# An Antibody Fv Against a DUF982 Domain-Containing Protein

The target is a DUF982 domain-containing protein from Gammaproteobacteria, and the binder is an antibody Fv, each chain numbered sequentially as shown.

Target sequence: MHLKLMEMLSFTHVTIKSPRTGRVIVVRNVRDALTMLTQYWSRRRGEKHRIACDACRNALDEKLSAEDARAAFVAASLEAGI

Starting binder, heavy and light chains: VH: EVQLVESGGGLIQPGGSLRLSCAASGLTISRKTMSWVRQAPGKGLEWVSVLSRSGETYYAGSVKGRFTISRDNSKNTLYLQMNSLRAEDTAVYYCARVTVFSDFTVWGQGTTVTVSS VL: DIQMTQSPSSLSASVGDRVTITCRASQSINRFLNWYQQKPGKAPKLLIYAADFLESGVPSRFSGSGSGTDFTLTISSLQPEDFATYYCQQGDDNYPITFGPGTKVDIK

Modelled complex:
Amino acid sequence: MHLKLMEMLSFTHVTIKSPRTGRVIVVRNVRDALTMLTQYWSRRRGEKHRIACDACRNALDEKLSAEDARAAFVAASLEAGI
Amino acid sequence: EVQLVESGGGLIQPGGSLRLSCAASGLTISRKTMSWVRQAPGKGLEWVSVLSRSGETYYAGSVKGRFTISRDNSKNTLYLQMNSLRAEDTAVYYCARVTVFSDFTVWGQGTTVTVSS
Amino acid sequence: DIQMTQSPSSLSASVGDRVTITCRASQSINRFLNWYQQKPGKAPKLLIYAADFLESGVPSRFSGSGSGTDFTLTISSLQPEDFATYYCQQGDDNYPITFGPGTKVDIK
């Protein structure tokens, strides 16, 4: 079974430094942003990180736009220094 | 407020068919991943089926070929068509909203299916 | 498929006790592990998603930890309303969804 089933919910691309590898990566959608926030995020989990997780989950439920979730993700990236 | 309400359970003989419904309110199901999960009396939770956000369907091996998950977006309702029912299908059936971590964030109250001679 | 196990299968504890429940996956699921509480006659309720993220509205006495194959749910100070069965569930989207067998918590 392949549960790669959530629509990615595209947004304007964001460039970050991967918390896992340190390499520059491009994040293109809400699903991948949320995967970074929950699976691969640095130990710097501040308030912006929590807000970004919530925003991404809300965007997947159509309670928030993909671009607003992107803005929250960018804020979390800045908080974490990536 | 989000609610999922299951209906259509009942007593049926082995080999019979039954269609369960899950009416959603406060949640639009048309582009959301939805699932059925069952629980036999005194037993644990068993995943039954998933209908993905993109319309793909997946089934547990124990029900594949006998059960069909579907939805009617105009009625905001999820369905589980159950054919060739067996005693082992006796359970409370829940519908649930599934999010990106395959986490079941919203559950209905359940509807009981009893398959007995 | 990924098999999930839980330990213990049941326990009894007093109000105020620290309770720890463990869950093991047959292979690595990274942090794709969710926890549920189910009270008799009720639907399950999500407590924790992605190993250690607390679901909204869940009391802060609940916490999760772990990664890979070994995970824990901790109740820091058991309350009378925590009498329930707790399930872990793997959420790796490459595999069929599977639940652990459950851990029943009885209050002494």

Nothing here was measured at the bench: the structures, the contacts and the effects of every change are all computed predictions.

## CDR-H1, CDR-L3 and the light-chain framework

The first step paired two substitutions, I29V in CDR-H1 of the heavy chain and I97V in CDR-L3 of the light chain. Heavy Ile29 had no lasting contact with the target, and light Ile97 only grazed the target's Leu3. Taken together, the two changes gave a variant predicted to bind the target more tightly than the starting design, and it became the incumbent. Neither valine made a steady contact of its own, although heavy Phe101 now also lay against the target's Thr35. Each substitution merely shortened a hydrophobic side chain slightly. The contacts do not explain the gain, nor show which change produced it.

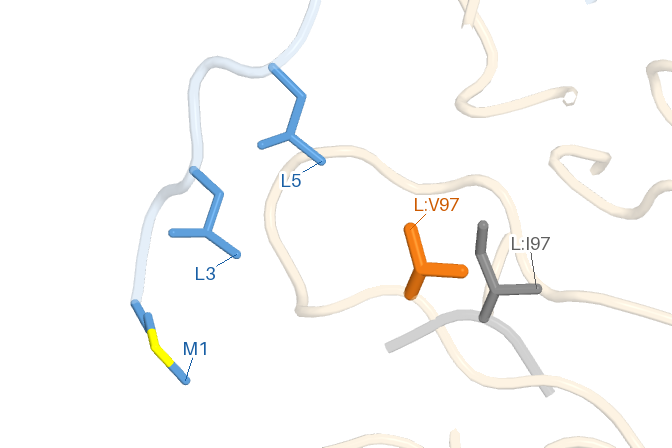
Light-chain I97V with the target's Met1, Leu3 and Leu5; the old side chain is gray, the new one orange and the target's residues blue. Here and below, any dashes link polar atoms that lie close in one sampled model; some don't hold up in repeat predictions, and the text doesn't count them.

The next step made one substitution, Y49D, in the light-chain framework. Tyr49 rested its ring against the target's Arg57. Judged against the incumbent, the variant's predicted hold on the target was far looser, so Tyr49 stayed. Asp49 could not be placed reliably in the model. An acid facing an arginine might look attractive on charge alone, but aspartate is much smaller than tyrosine, and the likely cost was the packing surface over Arg57.

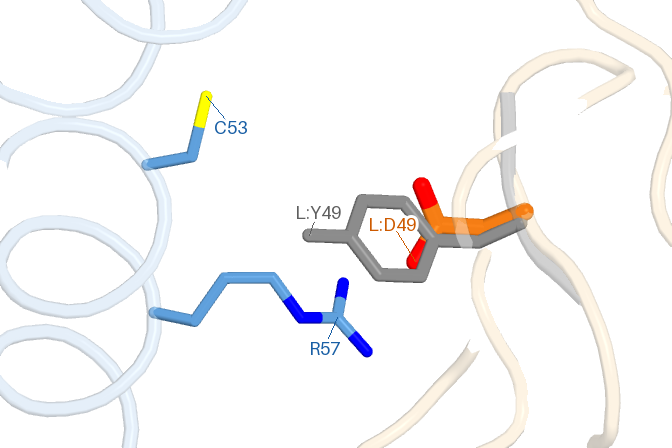
Light-chain Y49D near the target's Cys53 and Arg57, with the variant laid onto the earlier design's pose.

The third step returned to CDR-L3 of the light chain with Y95F, which removes only a hydroxyl group. Tyr95 had been skimming the target's Leu3. With Y95F in this binder, binding to the target was predicted to go up, and the variant became the incumbent. Residue 95 now formed a backbone-to-backbone hydrogen bond with the target's Met1. That bond does not involve the side chain, so the ring can have helped only indirectly; perhaps the less polar phenylalanine simply suited the hydrophobic residues nearby.

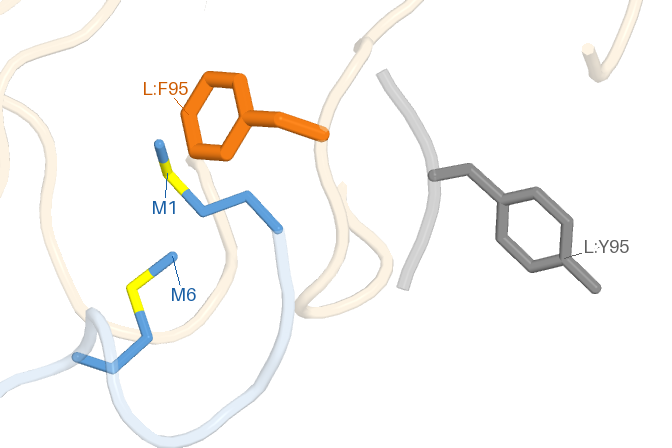
Light-chain Y95F beside the target's Met1 and Met6, with the old binder laid onto the new pose.

## CDR-H2, CDR-L2 and the tip of CDR-H3

Two large aromatic residues were replaced in the following step: Y58A in CDR-H2 of the heavy chain and F53I in CDR-L2 of the light chain. Tyr58 packed on the target's Met1, while Phe53 covered Thr38, Arg45, His49 and Cys53. The pair was predicted to be an improvement on the incumbent, and both changes were carried forward. Ala58 now packed on the target's Leu3, and Ile53 kept only Thr38.

Other contacts shifted too. Heavy Thr33 and the backbone of light Asp93 both reached the target's Leu5, and light Asn94 packed on Lys4. In exchange, heavy Lys32 lost a hydrogen bond to the backbone of Leu60, heavy Phe101 left Thr38, and Asn94 lost its hydrogen bond to His2. The smaller side chains may have let the target's first residues settle differently against the binder, but the step cannot divide the credit between them.

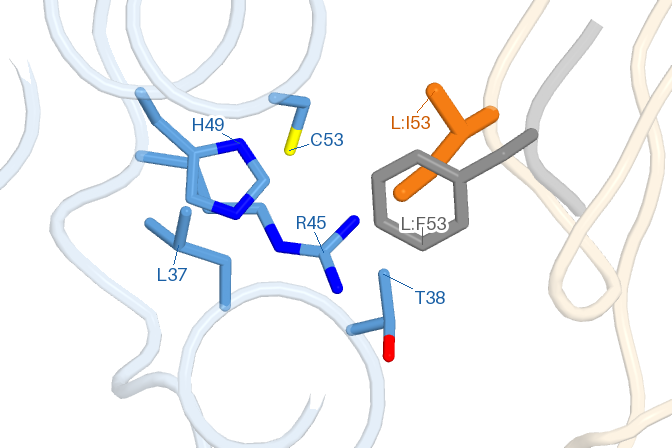
Light-chain F53I with the target's Leu37, Thr38, Arg45, His49 and Cys53.

A single substitution in CDR-H3 of the heavy chain came next, T99I. Thr99 made only glancing contact with the target's Leu5 and Arg57. Binding of the target after T99I was predicted to improve, and the variant became the incumbent. Ile99 packed firmly on Arg57, probably because its larger hydrophobic side chain could cover the carbon-rich part of the arginine. Light Asp93 meanwhile exchanged its salt bridge and packing with Lys4 for packing on Leu5.

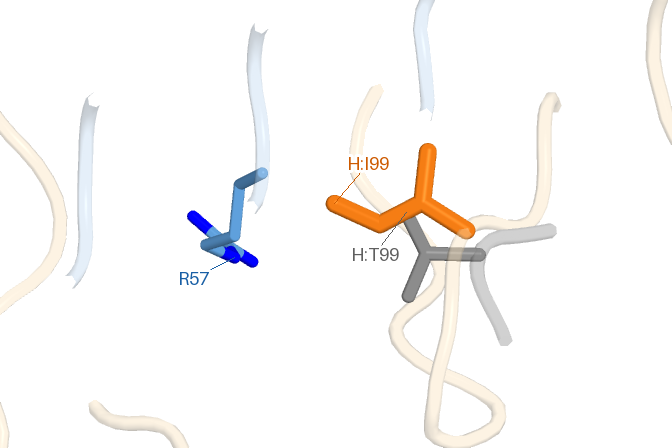
Heavy-chain T99I against the target's Arg57.

## CDR-L3 and CDR-L2 revisited

The next step tested F95I in CDR-L3 of the light chain. In the incumbent, Phe95 packed on the target's Leu5, and its backbone was hydrogen-bonded to that of Leu3. Carrying F95I, the complex was predicted to be less stable than the incumbent, and Phe95 was kept. Ile95 packed on Met1 and Leu3, but the backbone bond to Leu3 was gone, as was the one between light Asp93 and Leu5. Heavy Thr33 and Val100 gained contacts that evidently did not compensate. Isoleucine is hydrophobic but lacks an aromatic ring, which may be what this position uses.

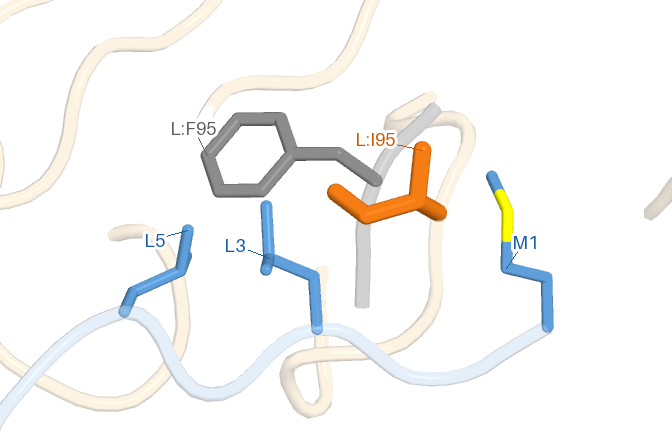
Light-chain F95I with the target's Met1, Leu3 and Leu5.

Two light-chain substitutions in CDR-L2 followed, A50L and L54I. Ala50 packed on the target's Thr38, and the backbone of Leu54 was hydrogen-bonded to Arg50. Taken together, they gave a variant predicted to bind the target far less tightly than the incumbent, which stood unchanged. Leu50 still touched Thr38, but Ile54 had no steady contact. Farther away, heavy Lys32 lost its salt bridge with Asp61, and light Arg31 lost its backbone bond to Gln39. A bulkier residue 50 may have disturbed a close fit, though the pair cannot be separated.

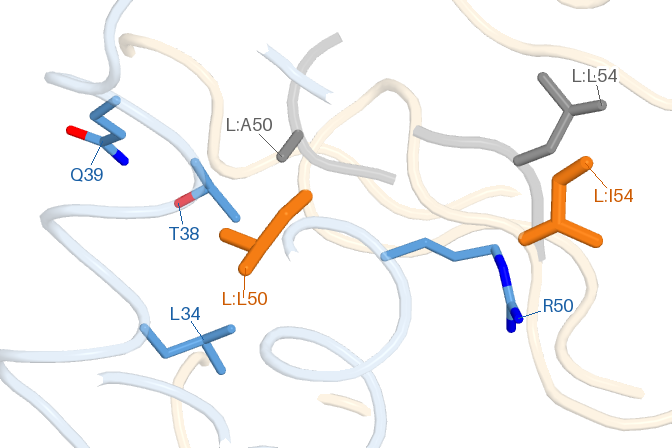
Light-chain A50L and L54I with the target's Leu34, Thr38, Gln39 and Arg50.

## CDR-L1 over Thr38 and Gln39

The next step combined V50I in CDR-H2 of the heavy chain with R31K in CDR-L1 of the light chain. Val50 just reached the target's Leu3. Arg31 did much more: its side chain hydrogen-bonded to the backbone of Thr38 and packed on Gln39, its backbone bonded to Gln39, and its charge sat near the like charge of Arg45. Judged against the incumbent, the variant's predicted hold was looser, and neither change was kept. Ile50 gained packing on Leu5, but Lys31 retained only the backbone bond and the unfavorable proximity to Arg45. Losing arginine's side-chain contacts is a plausible cause, though V50I was also present.

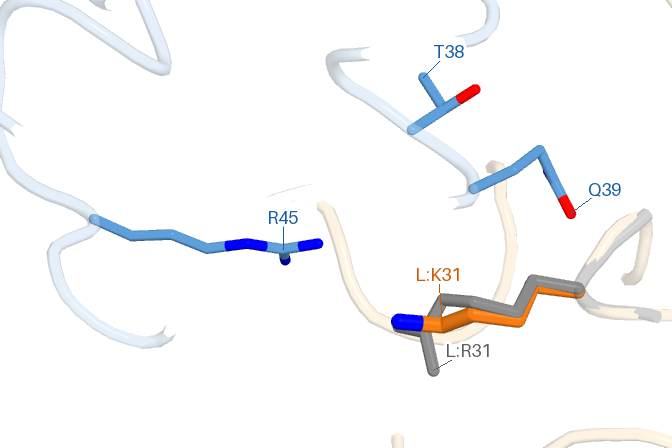
Light-chain R31K with the target's Thr38, Gln39 and Arg45.

The same light-chain position was then changed alone, with R31E. With this substitution, binding to the target was predicted to go down, and Arg31 remained. Glu31 kept the backbone bond to Gln39 but lost both the hydrogen bond to Thr38 and the packing. Reversing the charge removed the clash with Arg45, yet that did not rescue the variant. The arginine side chain's contacts therefore appear to be worth more than the repulsion costs.

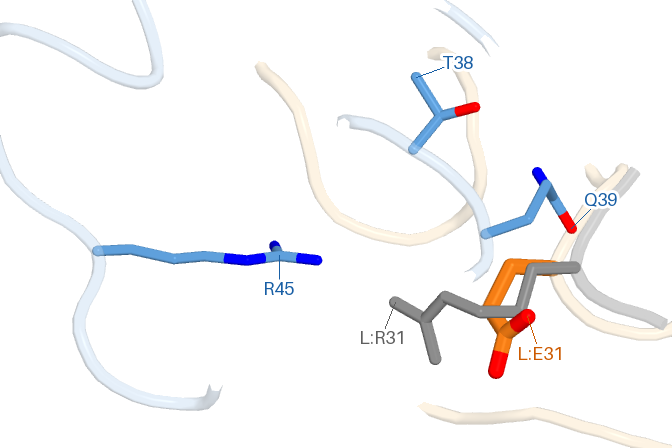
Light-chain R31E with the target's Thr38, Gln39 and Arg45.

## CDR-H3 over Asp61 and Arg57, with CDR-L3

The next step joined R97A in CDR-H3 of the heavy chain to F32T in CDR-L1 of the light chain. Arg97 formed a salt bridge with the target's Asp61, and Phe32 packed on Gln39. The pair was predicted to be a regression from the incumbent, and both original residues stayed. Ala97 touched nothing steadily, and Thr32 only brushed Gln39. Heavy Lys32 also lost its salt bridge with Glu62, and Ile99 moved from Arg57 to Asp61. Lost charge pairing and lost aromatic packing are both likely contributors.

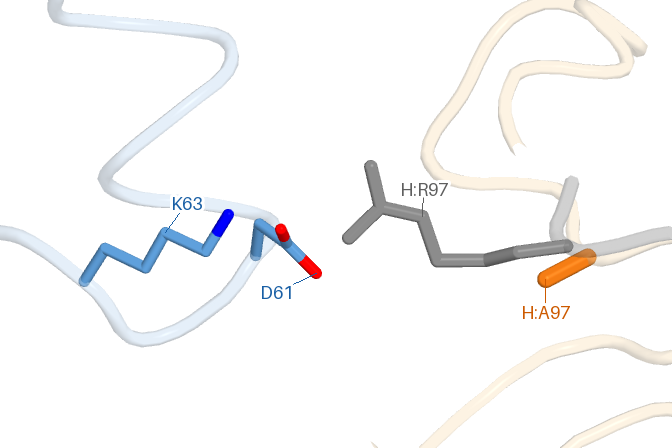
Heavy-chain R97A near the target's Asp61 and Lys63.

Heavy position 97 changed again in the following step, with R97Y, alongside Y49Q in the light-chain framework. The incumbent's residues there were Arg97, paired with Asp61, and Tyr49, packed on Arg57. Binding after the two changes was predicted to remain comparable, so the incumbent was retained. Tyr97 hydrogen-bonded to Asp61 and packed on it, while Gln49 did the same with Arg57. Each newcomer could still engage its partner, which may explain the tie, even though heavy Lys32 lost its salt bridge with Glu62.

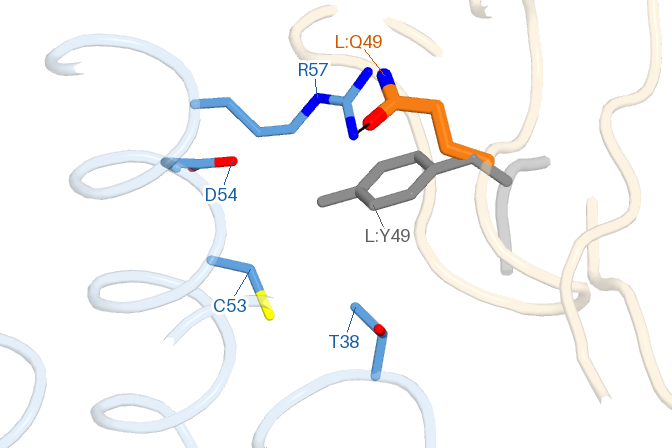
Light-chain Y49Q with the target's Thr38, Cys53, Asp54 and Arg57.

Two neighbors in CDR-L3 of the light chain were then replaced together, N94S and F95K. Asn94 packed on the target's Lys4; Phe95 packed on Leu5 and held its backbone bond to Leu3. Carrying both changes, the complex was predicted to be less stable than the incumbent, which stayed in place. Ser94 and Lys95 made only fleeting contact with the target's first two residues, and light Asp93 lost its backbone bond to Leu5. A charged lysine is probably a poor replacement for an aromatic ring beside leucines, though the serine may have contributed.

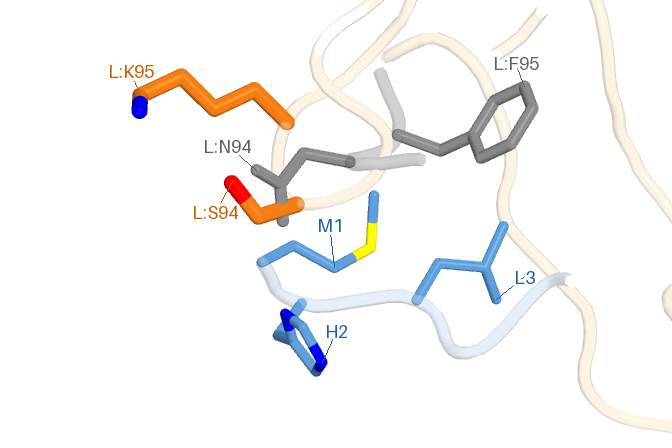
Light-chain N94S and F95K near the target's Met1, His2 and Leu3, with the old binder laid onto the new pose.

The next step changed Ile99 in CDR-H3 of the heavy chain to its isomer, I99L. Ile99 packed on the target's Arg57. Taken alone, the I99L variant was predicted to bind the target about as tightly as the incumbent, which was kept. Leu99 packed on Arg57, Leu60 and Asp61, but small gains and losses elsewhere accompanied the broader contact. The two side chains are equal in size and similarly hydrophobic, which fits the tie.

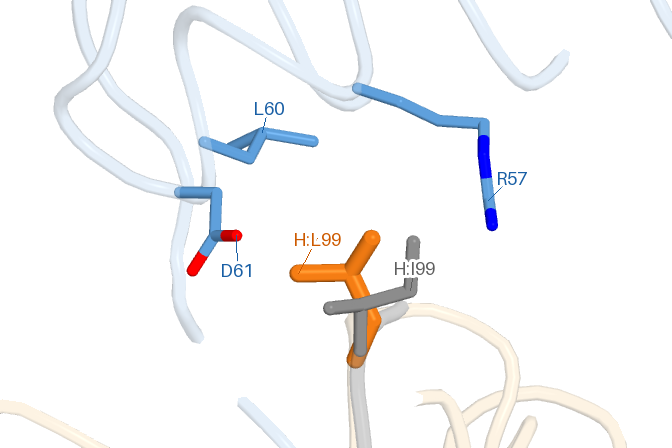
Heavy-chain I99L with the target's Arg57, Leu60 and Asp61.

## CDR-L2 with CDR-L3 and CDR-H3

The next step made two light-chain substitutions, E55W in CDR-L2 and N94Q in CDR-L3. Glu55 formed a salt bridge with the target's Arg57 and a backbone hydrogen bond to Arg50, while Asn94 packed on Lys4. Judged against the incumbent, the variant's predicted hold was looser, and neither change was kept. Gln94 still packed on Lys4 and added His2. Trp55 packed on Arg57 but could not replace the salt bridge, and heavy Ile99 lost its own packing there. The lost charge pairing is the likelier cause, though not an isolated one.

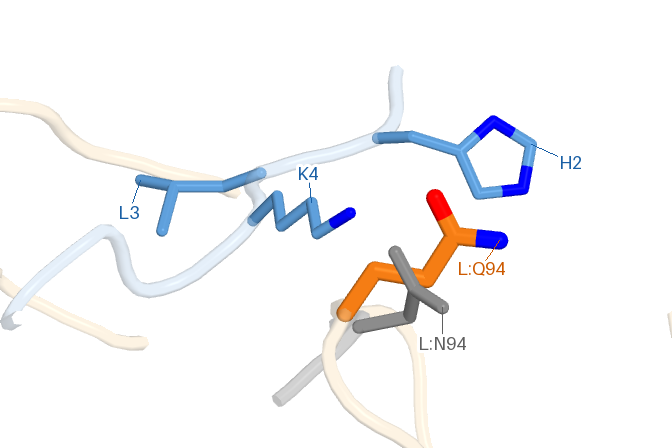
Light-chain N94Q with the target's His2, Leu3 and Lys4.

Another step paired R97F in CDR-H3 of the heavy chain with I53K in CDR-L2 of the light chain. Arg97 held its salt bridge with the target's Asp61, and Ile53 packed on Thr38. With both changes, binding to the target was predicted to go down sharply, and the incumbent survived. Neither new side chain could be positioned with confidence. Phenylalanine cannot pair with Asp61's charge, and lysine brings a positive charge toward a region containing Arg45; either could have done the damage.

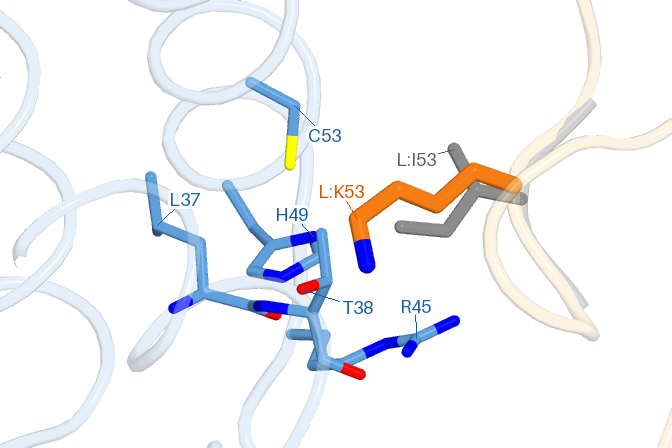
Light-chain I53K near the target's Leu37, Thr38, Arg45, His49 and Cys53, with the variant laid onto the earlier design's pose.

## The best design and what the target wants

The overall best was the incumbent set by heavy T99I. It also carried I29V and Y58A in the heavy chain and F53I, Y95F and I97V in the light chain, and was predicted to bind far better than the starting design.

Best binder, heavy and light chains: VH: EVQLVESGGGLIQPGGSLRLSCAASGLTVSRKTMSWVRQAPGKGLEWVSVLSRSGETAYAGSVKGRFTISRDNSKNTLYLQMNSLRAEDTAVYYCARVIVFSDFTVWGQGTTVTVSS VL: DIQMTQSPSSLSASVGDRVTITCRASQSINRFLNWYQQKPGKAPKLLIYAADILESGVPSRFSGSGSGTDFTLTISSLQPEDFATYYCQQGDDNFPVTFGPGTKVDIK

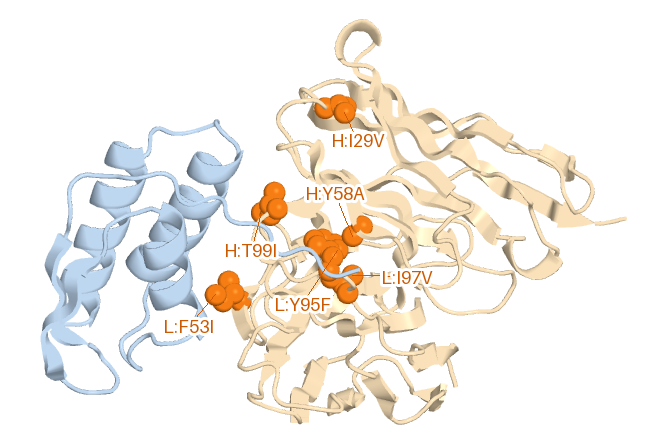
The whole final complex, with the target pale blue, the binder pale orange and the side chains that differ from the start shown as orange spheres.

The predictions favor a binder that meets this target's charges while packing closely on its hydrophobic first residues. At heavy position 97, Asp61 wants a partner: arginine served well, and tyrosine appeared tolerable, whereas alanine and phenylalanine each appeared in weaker pairs. Heavy position 99 wants a mid-sized aliphatic side chain over Arg57, with isoleucine and leucine about equal and threonine poorer.

On the light chain, position 31 favors arginine, for its reach to Thr38 and Gln39. Position 95 favors phenylalanine over tyrosine or isoleucine, and lysine there looks unwise. Position 49 needs a side chain able to cover Arg57: tyrosine did so, glutamine seemed acceptable in its pair, and aspartate is best avoided. Glu55 is probably worth keeping for its salt bridge with Arg57.

Some lessons remain joint ones. Alanine at heavy 58 with isoleucine at light 53 outperformed the two aromatics, so more bulk is not always better; lysine at light 53 is a risk. Changing light Ala50 and Leu54 together was costly, so both are best left alone until tested separately.